Researcher: What surface of the target does this binder cover?

Modeller: The target is a DUF2642 domain-containing protein from bacteria, and the binder is a nanobody. The nanobody lies across two target helices near the start of the chain, then reaches over strand edges and a loop. That surface is mixed: small nonpolar patches sit among acidic and basic side chains.

Researcher: Here are the sequences, numbered straight along each chain rather than by an antibody scheme.

Target: MKKKSDMDAAVAEDPLLRGLIEALGRKVEILAFGVSYIGKLESVDIDNGLAVIVDDEDRAMIELERITSLSLISS

Starting nanobody: QVQLVESGGGLAQAGGSLRLSCAASGRTDDIQLMAWFRQPPGKEREFVAAGFWSSGSAYYADSVKGRFTISRDNAKNTVYLQMNSLKPEDTAVYYCAALVSSPGPDSPNETYWGQGTQVTVSS

Modeller: In the starting model, the binder's CDR2 meets the helices: F52 lies on the target's D8, V11 and I46, S55 hydrogen-bonds to D8, and Y59 covers A12, R18 and I21. CDR3 runs along the target's strand from E42 to D45, and Q32 in CDR1 reaches D45 and D47. Every contact and every outcome here is a model's reasonable guess from predicted structures; nothing has been measured.

Researcher: Take S54R first. S54 is in the binder's CDR2 and only grazes the target's K4 and D8. What does arginine do?

Modeller: It is predicted to be harmless, with no real gain, so the working design stays as it is. R54 forms a salt bridge with the target's D47 but also sits near K4, another positive charge. Attraction and repulsion may roughly cancel. Elsewhere, the binder's N109 trades its hydrogen bond to D45 for others to S43 and V44.

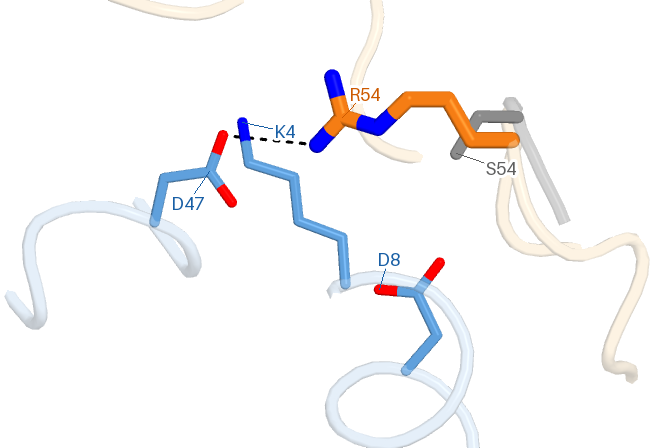
S54R in close-up, old side chain gray and new one orange, with the target's K4, D8 and D47 in blue. Here and below, any dashes link polar atoms that lie close in one sampled model; some don't hold up in repeat predictions, and the text doesn't count them.

Researcher: Next is Y59E, at the end of CDR2. Y59 packs on the target's A12, R18 and I21.

Modeller: This substitution underperforms in silico, and Y59 stays. E59 does gain a salt bridge with R18, but it no longer packs on A12 or I21. The likely reason is that a charged side chain is a poor substitute for an aromatic ring beside nonpolar residues.

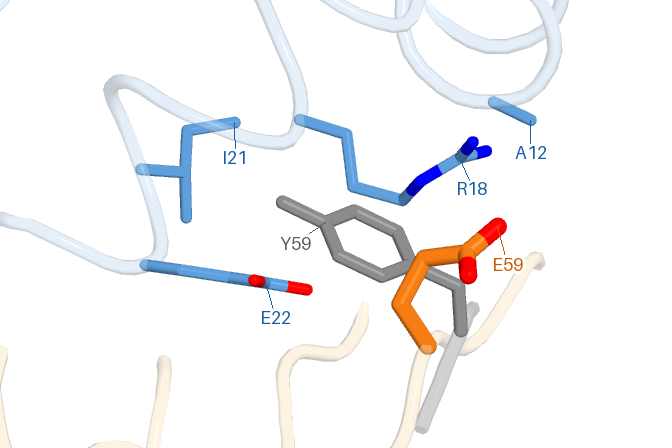
Y59E, shown with the target's A12, R18, I21 and E22.

Researcher: Back to position 54, with S54A. The serine's light touches on K4 and D8 are all there is to lose.

Modeller: The score hardly moves, and the working design is unchanged. A54 still brushes K4. The binder's L99 picks up V44, while N109 loses its hydrogen bond to D45. Since the serine does little in the model, removing its hydroxyl plausibly costs little.

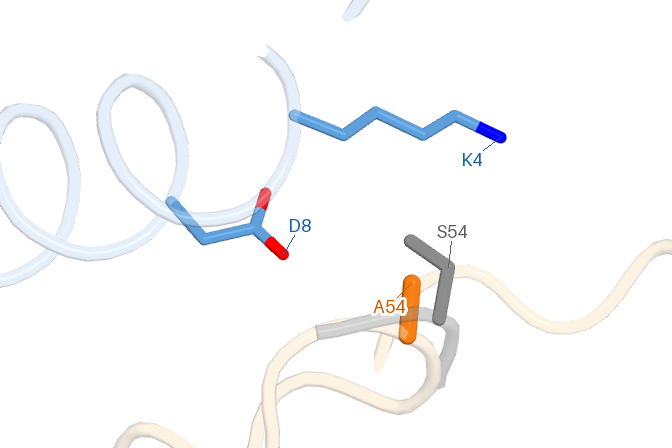
S54A, with the target's K4 and D8.

Researcher: Now S101R, in CDR3. S101 makes only slight contact with the target's D45 and D47.

Modeller: This one is superior by the score, so the working design now carries R101. The arginine forms a salt bridge with D47, though it also lies near K4. Its charge probably suits this acidic edge. That can't be the whole story, because R54 makes the same pairing without a gain, and the contacts don't explain the difference. Neighbours also shift: L99 moves from L24 to I46, Q32 now packs on I46 and P108 on V52, while N109 loses its hydrogen bond to D45.

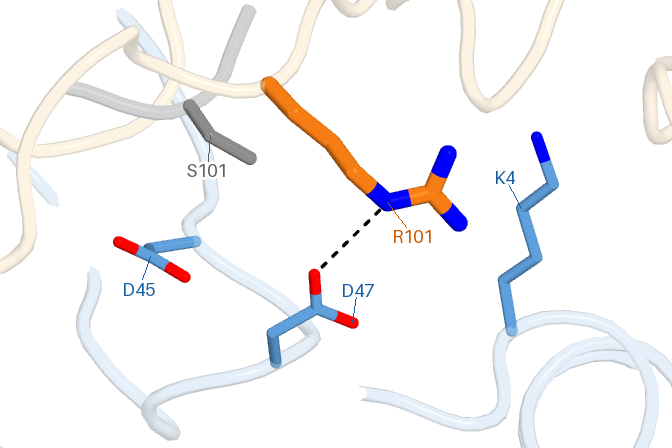
S101R, with the target's K4, D45 and D47.

Researcher: With R101 in place, consider P105M. P105 is in CDR3 and has no steady contact with the target.

Modeller: No meaningful change is predicted, and P105 is kept. M105 finds no steady contact either, so a side chain that stays off the target has little to add or spoil.

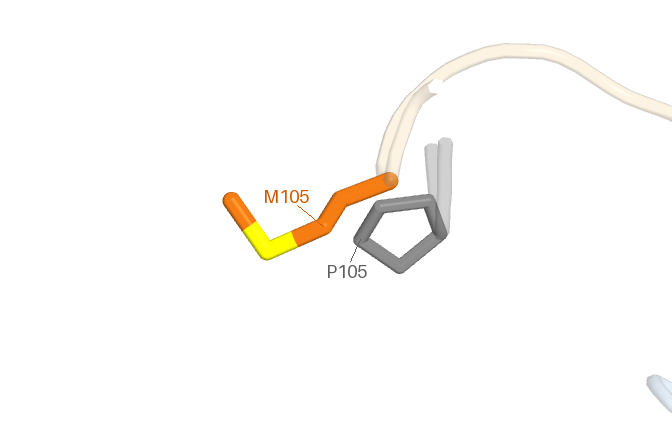
P105M, where no target residue is close enough to be drawn.

Researcher: Position 59 again, this time Y59R. In the current model the tyrosine packs on the target's R18.

Modeller: The modelled interface deteriorates, so the tyrosine remains. R59 still lies against R18, but now as one positive charge beside another, and that repulsion is a likely cost. The binder's F37 also loses its packing on E22.

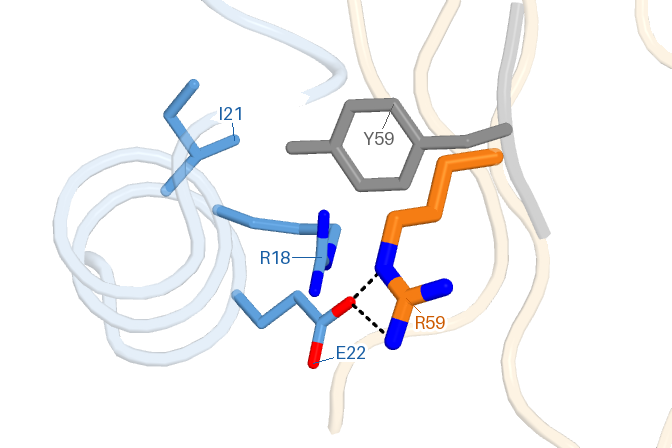
Y59R, with the target's R18, I21 and E22.

Researcher: What about S57I, also in CDR2? S57 has no steady contact with the target.

Modeller: It is expected to enhance affinity, and I57 joins R101 in the working design. The isoleucine packs on the target's S5, D8 and A9, where serine reached nothing steadily. A larger, nonpolar side chain probably fills space on this helix that serine leaves open.

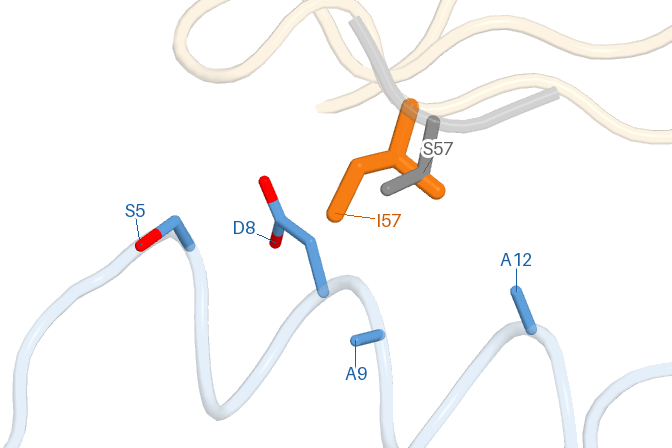
S57I, with the target's S5, D8, A9 and A12.

Researcher: Next, T111N, towards the end of CDR3. The T111 side chain hydrogen-bonds to the target's S43 and to the backbone of E42.

Modeller: This is predicted to be harmful, and by a large margin; T111 stays. N111 only skims L24, E42 and S43, and both hydrogen bonds are gone. Asparagine is polar too, so polarity alone doesn't seem to be enough. The different size and shape of its side chain may be what breaks the fit.

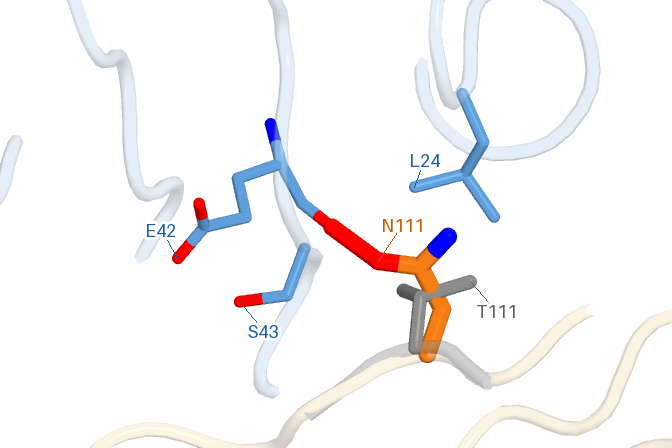
T111N, with the target's L24, E42 and S43.

Researcher: Then N109K, in the same loop. N109 packs on the target's D45, and its backbone hydrogen-bonds to S43 and D45.

Modeller: The outcome is about level, so N109 is retained. K109 gains a salt bridge with D45 and spreads over L50, V52 and M61, while its backbone now bonds to R59 instead. The binder's P108, however, gives up V52 and M61. The new contacts may simply be paid for by the lost ones.

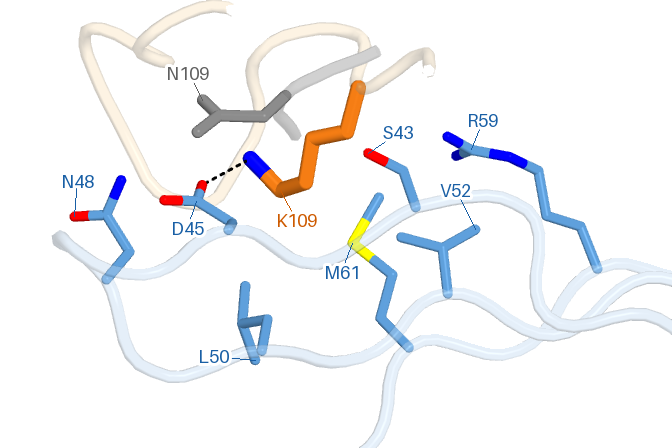
N109K, with the target's S43, D45, N48, L50, V52, R59 and M61.

Researcher: And the neighbouring E110D? E110 barely meets the target's S43.

Modeller: It is expected to be neutral, and E110 stays. D110 makes the same faint contact, although N109 gains a hydrogen bond to the backbone of V44. The charge is kept and only the length changes, at a spot with little contact, so a flat result is unsurprising.

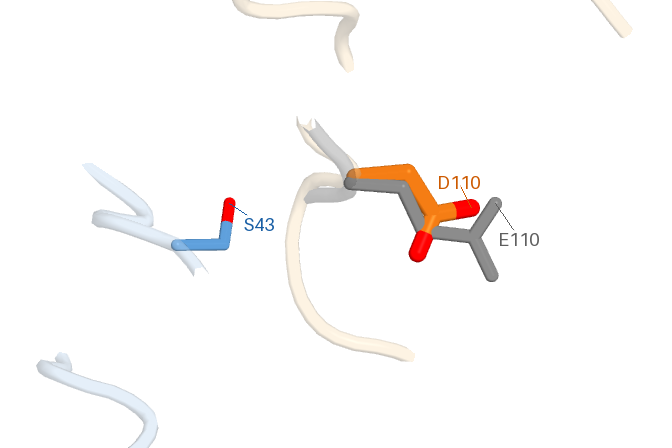
E110D, with the target's S43.

Researcher: P108A is next. P108 packs on the target's D45, V52 and M61.

Modeller: There is no clear effect on the score, and the proline stays. A108 is smaller and keeps only M61, while the binder's F37 gains contact with L24. The model seems able to spare the lost packing, though the contacts don't show why.

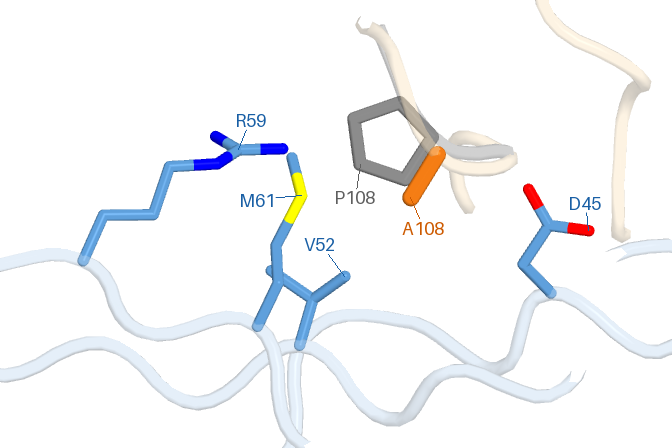
P108A, with the target's D45, V52, R59 and M61.

Researcher: Turn to F52E in CDR2. F52 now packs on the target's D8 and V11.

Modeller: The design with E52 is inferior by the score, so F52 stays. The nanobody's pose shifts, and E52 only skims L17 and I46. S55 loses its hydrogen bond to D8, though Q32 gains bonds to D45 and to the backbone of I46. A charged side chain is probably a poor replacement for a ring over V11.

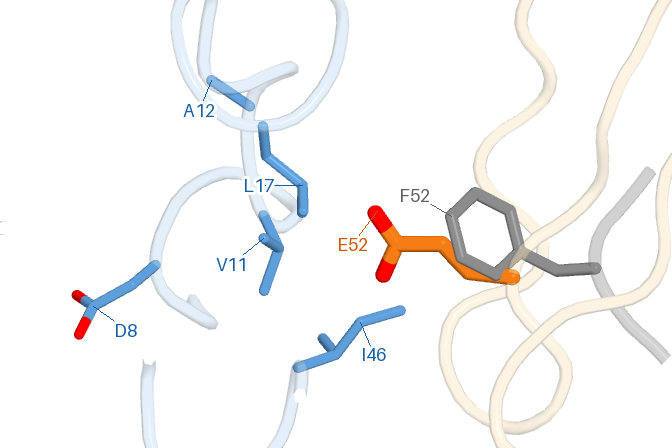
F52E, with the target's D8, V11, A12, L17 and I46.

Researcher: S55Y sits nearby. S55 packs on the target's S5 and D8 and hydrogen-bonds to D8.

Modeller: It is expected to reduce affinity, and S55 remains. Y55 still packs on S5 and D8, but its hydrogen bond goes to the backbone of S5. S54 takes up a bond to D8, yet I57 loses S5 and Y59 loses A12. The tyrosine's bulk may crowd its neighbours off the helix.

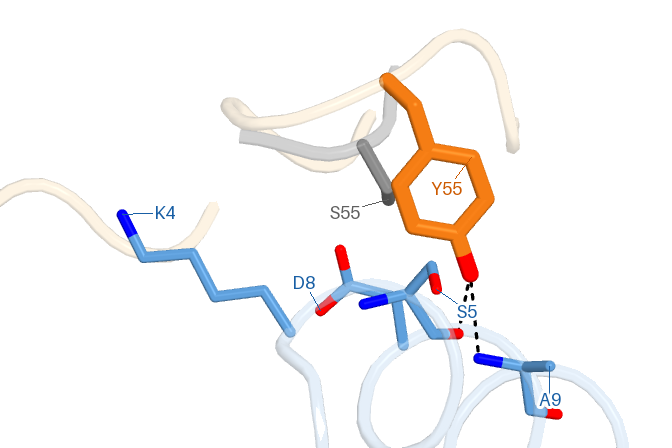
S55Y, with the target's K4, S5, D8 and A9.

Researcher: Does F52Q differ from the glutamate version? It again takes the ring off D8 and V11, but adds no charge.

Modeller: It also underperforms in silico, and the phenylalanine is kept. Q52 packs on I46 rather than D8 and V11. Q32 gains the same new hydrogen bonds as before, while E44 loses its contacts with R26 and S75. Since the uncharged version falls short too, the shared loss of a nonpolar ring is the likelier problem.

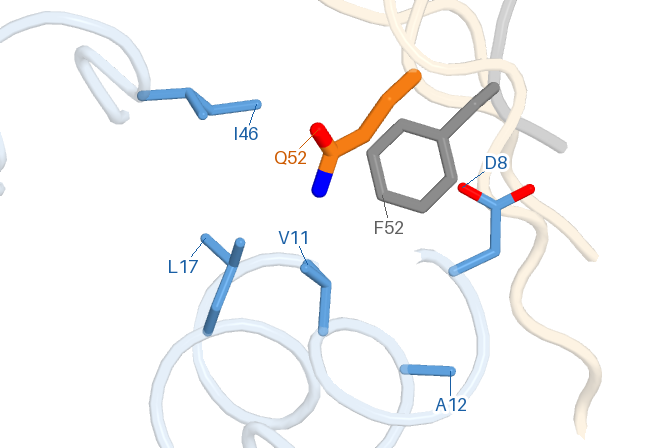
F52Q, with the target's D8, V11, A12, L17 and I46.

Researcher: Now Q32L, in CDR1. Q32 packs on the target's I46 and hydrogen-bonds to D47.

Modeller: The prediction is unfavourable, so Q32 stays. L32 just grazes D47 and has lost the hydrogen bond. F52 gains contact with A12, but that doesn't rescue the score. Leucine can't hydrogen-bond through its side chain, which is a likely drawback beside an aspartate.

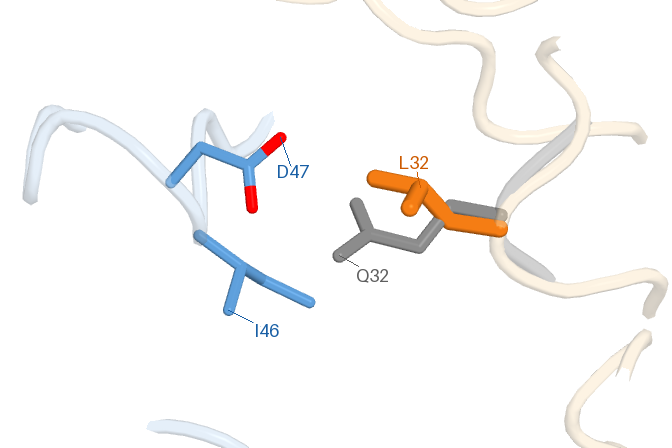
Q32L, with the target's I46 and D47.

Researcher: Position 59 once more, with Y59F. Here the tyrosine packs on the target's A12 and R18.

Modeller: The modelled interface improves, and F59 joins R101 and I57 in the working design. The ring keeps A12 and R18 and adds I21. The model shows no hydrogen bond from the tyrosine's hydroxyl, so removing it probably costs little and leaves a less polar ring for this patch. F37 does lose its contact with E22, and K65 now sits near R18, like charge to like.

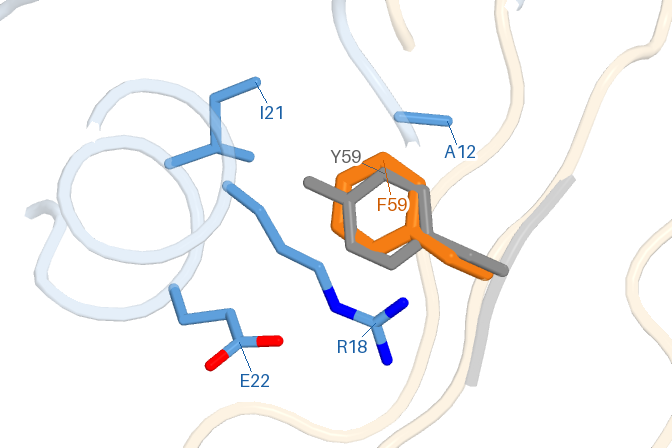
Y59F, with the target's A12, R18, I21 and E22.

Researcher: T111R returns to the threonine that hydrogen-bonds to S43 and to the backbone of E42.

Modeller: It is strongly disfavoured, and T111 stays. The pose shifts, R111 has no steady contact with the target, and W113 comes off L24. A long, charged side chain is probably too big for the place threonine occupies.

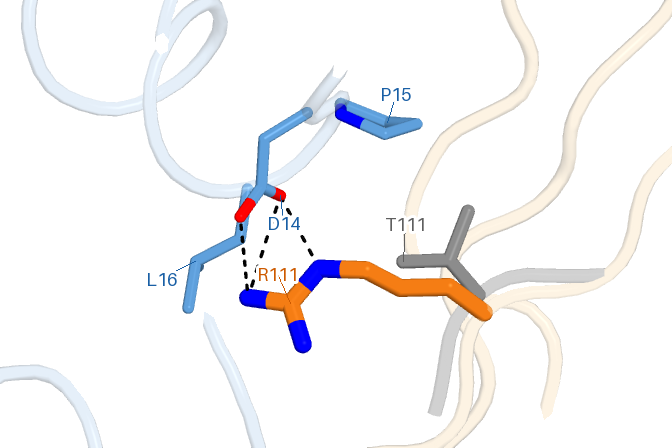
T111R, with the old binder laid onto the new pose and the target's D14, P15 and L16 drawn.

Researcher: S107L is also in CDR3. S107 makes only passing contact with the target's D45.

Modeller: It is predicted to be harmless but no better, so S107 stays. L107 has no steady contact. With so little touching there, a larger nonpolar side chain has nothing obvious to pack against.

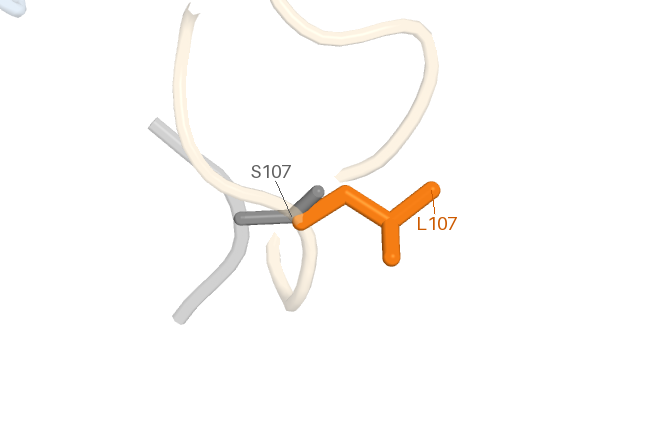
S107L, where no target residue is close enough to be drawn.

Researcher: And S107T, at the same position, with the same faint touch on D45?

Modeller: Again the score is about the same, and the serine is kept. T107 touches D45 just as lightly. It keeps the hydroxyl and adds little bulk, so little changes.

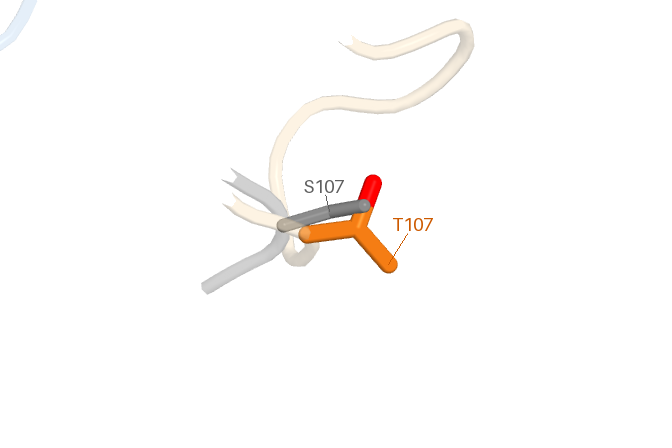
S107T, where no target residue is close enough to be drawn.

Researcher: So which design finishes on top?

Modeller: The best is the starting nanobody with S101R, S57I and Y59F together. It is predicted to be far better than the start, and its modelled interface is confident.

Final nanobody: QVQLVESGGGLAQAGGSLRLSCAASGRTDDIQLMAWFRQPPGKEREFVAAGFWSSGIAFYADSVKGRFTISRDNAKNTVYLQMNSLKPEDTAVYYCAALVRSPGPDSPNETYWGQGTQVTVSS

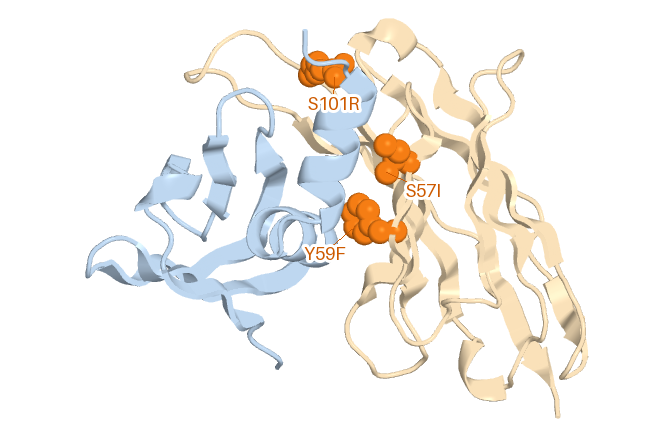
The whole final complex, target pale blue and nanobody pale orange, with the side chains that differ from the start as orange spheres.

Researcher: What does this target want from a binder?

Modeller: The predictions favor a nonpolar CDR2 on the helices. Position 59 needs an aromatic ring over A12, R18 and I21: phenylalanine scores above tyrosine, while glutamate and arginine both fall behind, even though glutamate pairs with R18. Position 52 also favors its phenylalanine, since glutamate and glutamine both lose out. Isoleucine at 57 adds useful packing on S5, D8 and A9. Between them, position 55 favors a small serine that can bond to D8; tyrosine is worse there.

Researcher: And on the strand and loop side?

Modeller: There, polar matches matter more. Threonine at 111 looks the least replaceable, with its hydrogen bonds to S43 and the backbone of E42; both asparagine and arginine cost a great deal. Glutamine at 32 suits D47 better than leucine does. Arginine at 101 also pairs with D47 and helps, but the same pairing from position 54 brings no gain, so a salt bridge is no guarantee.

Researcher: What should a designer avoid, and where is there freedom?

Modeller: Avoid putting charge in place of the rings at 52 and 59, bulk at 55, or anything that breaks the threonine's bonds at 111. Positions 54, 105, 107, 108, 109 and 110 tolerate the substitutions tried, so they look like places to adjust other properties, though only those few side chains have been modelled. Whether any of these nanobodies really binds is still unknown.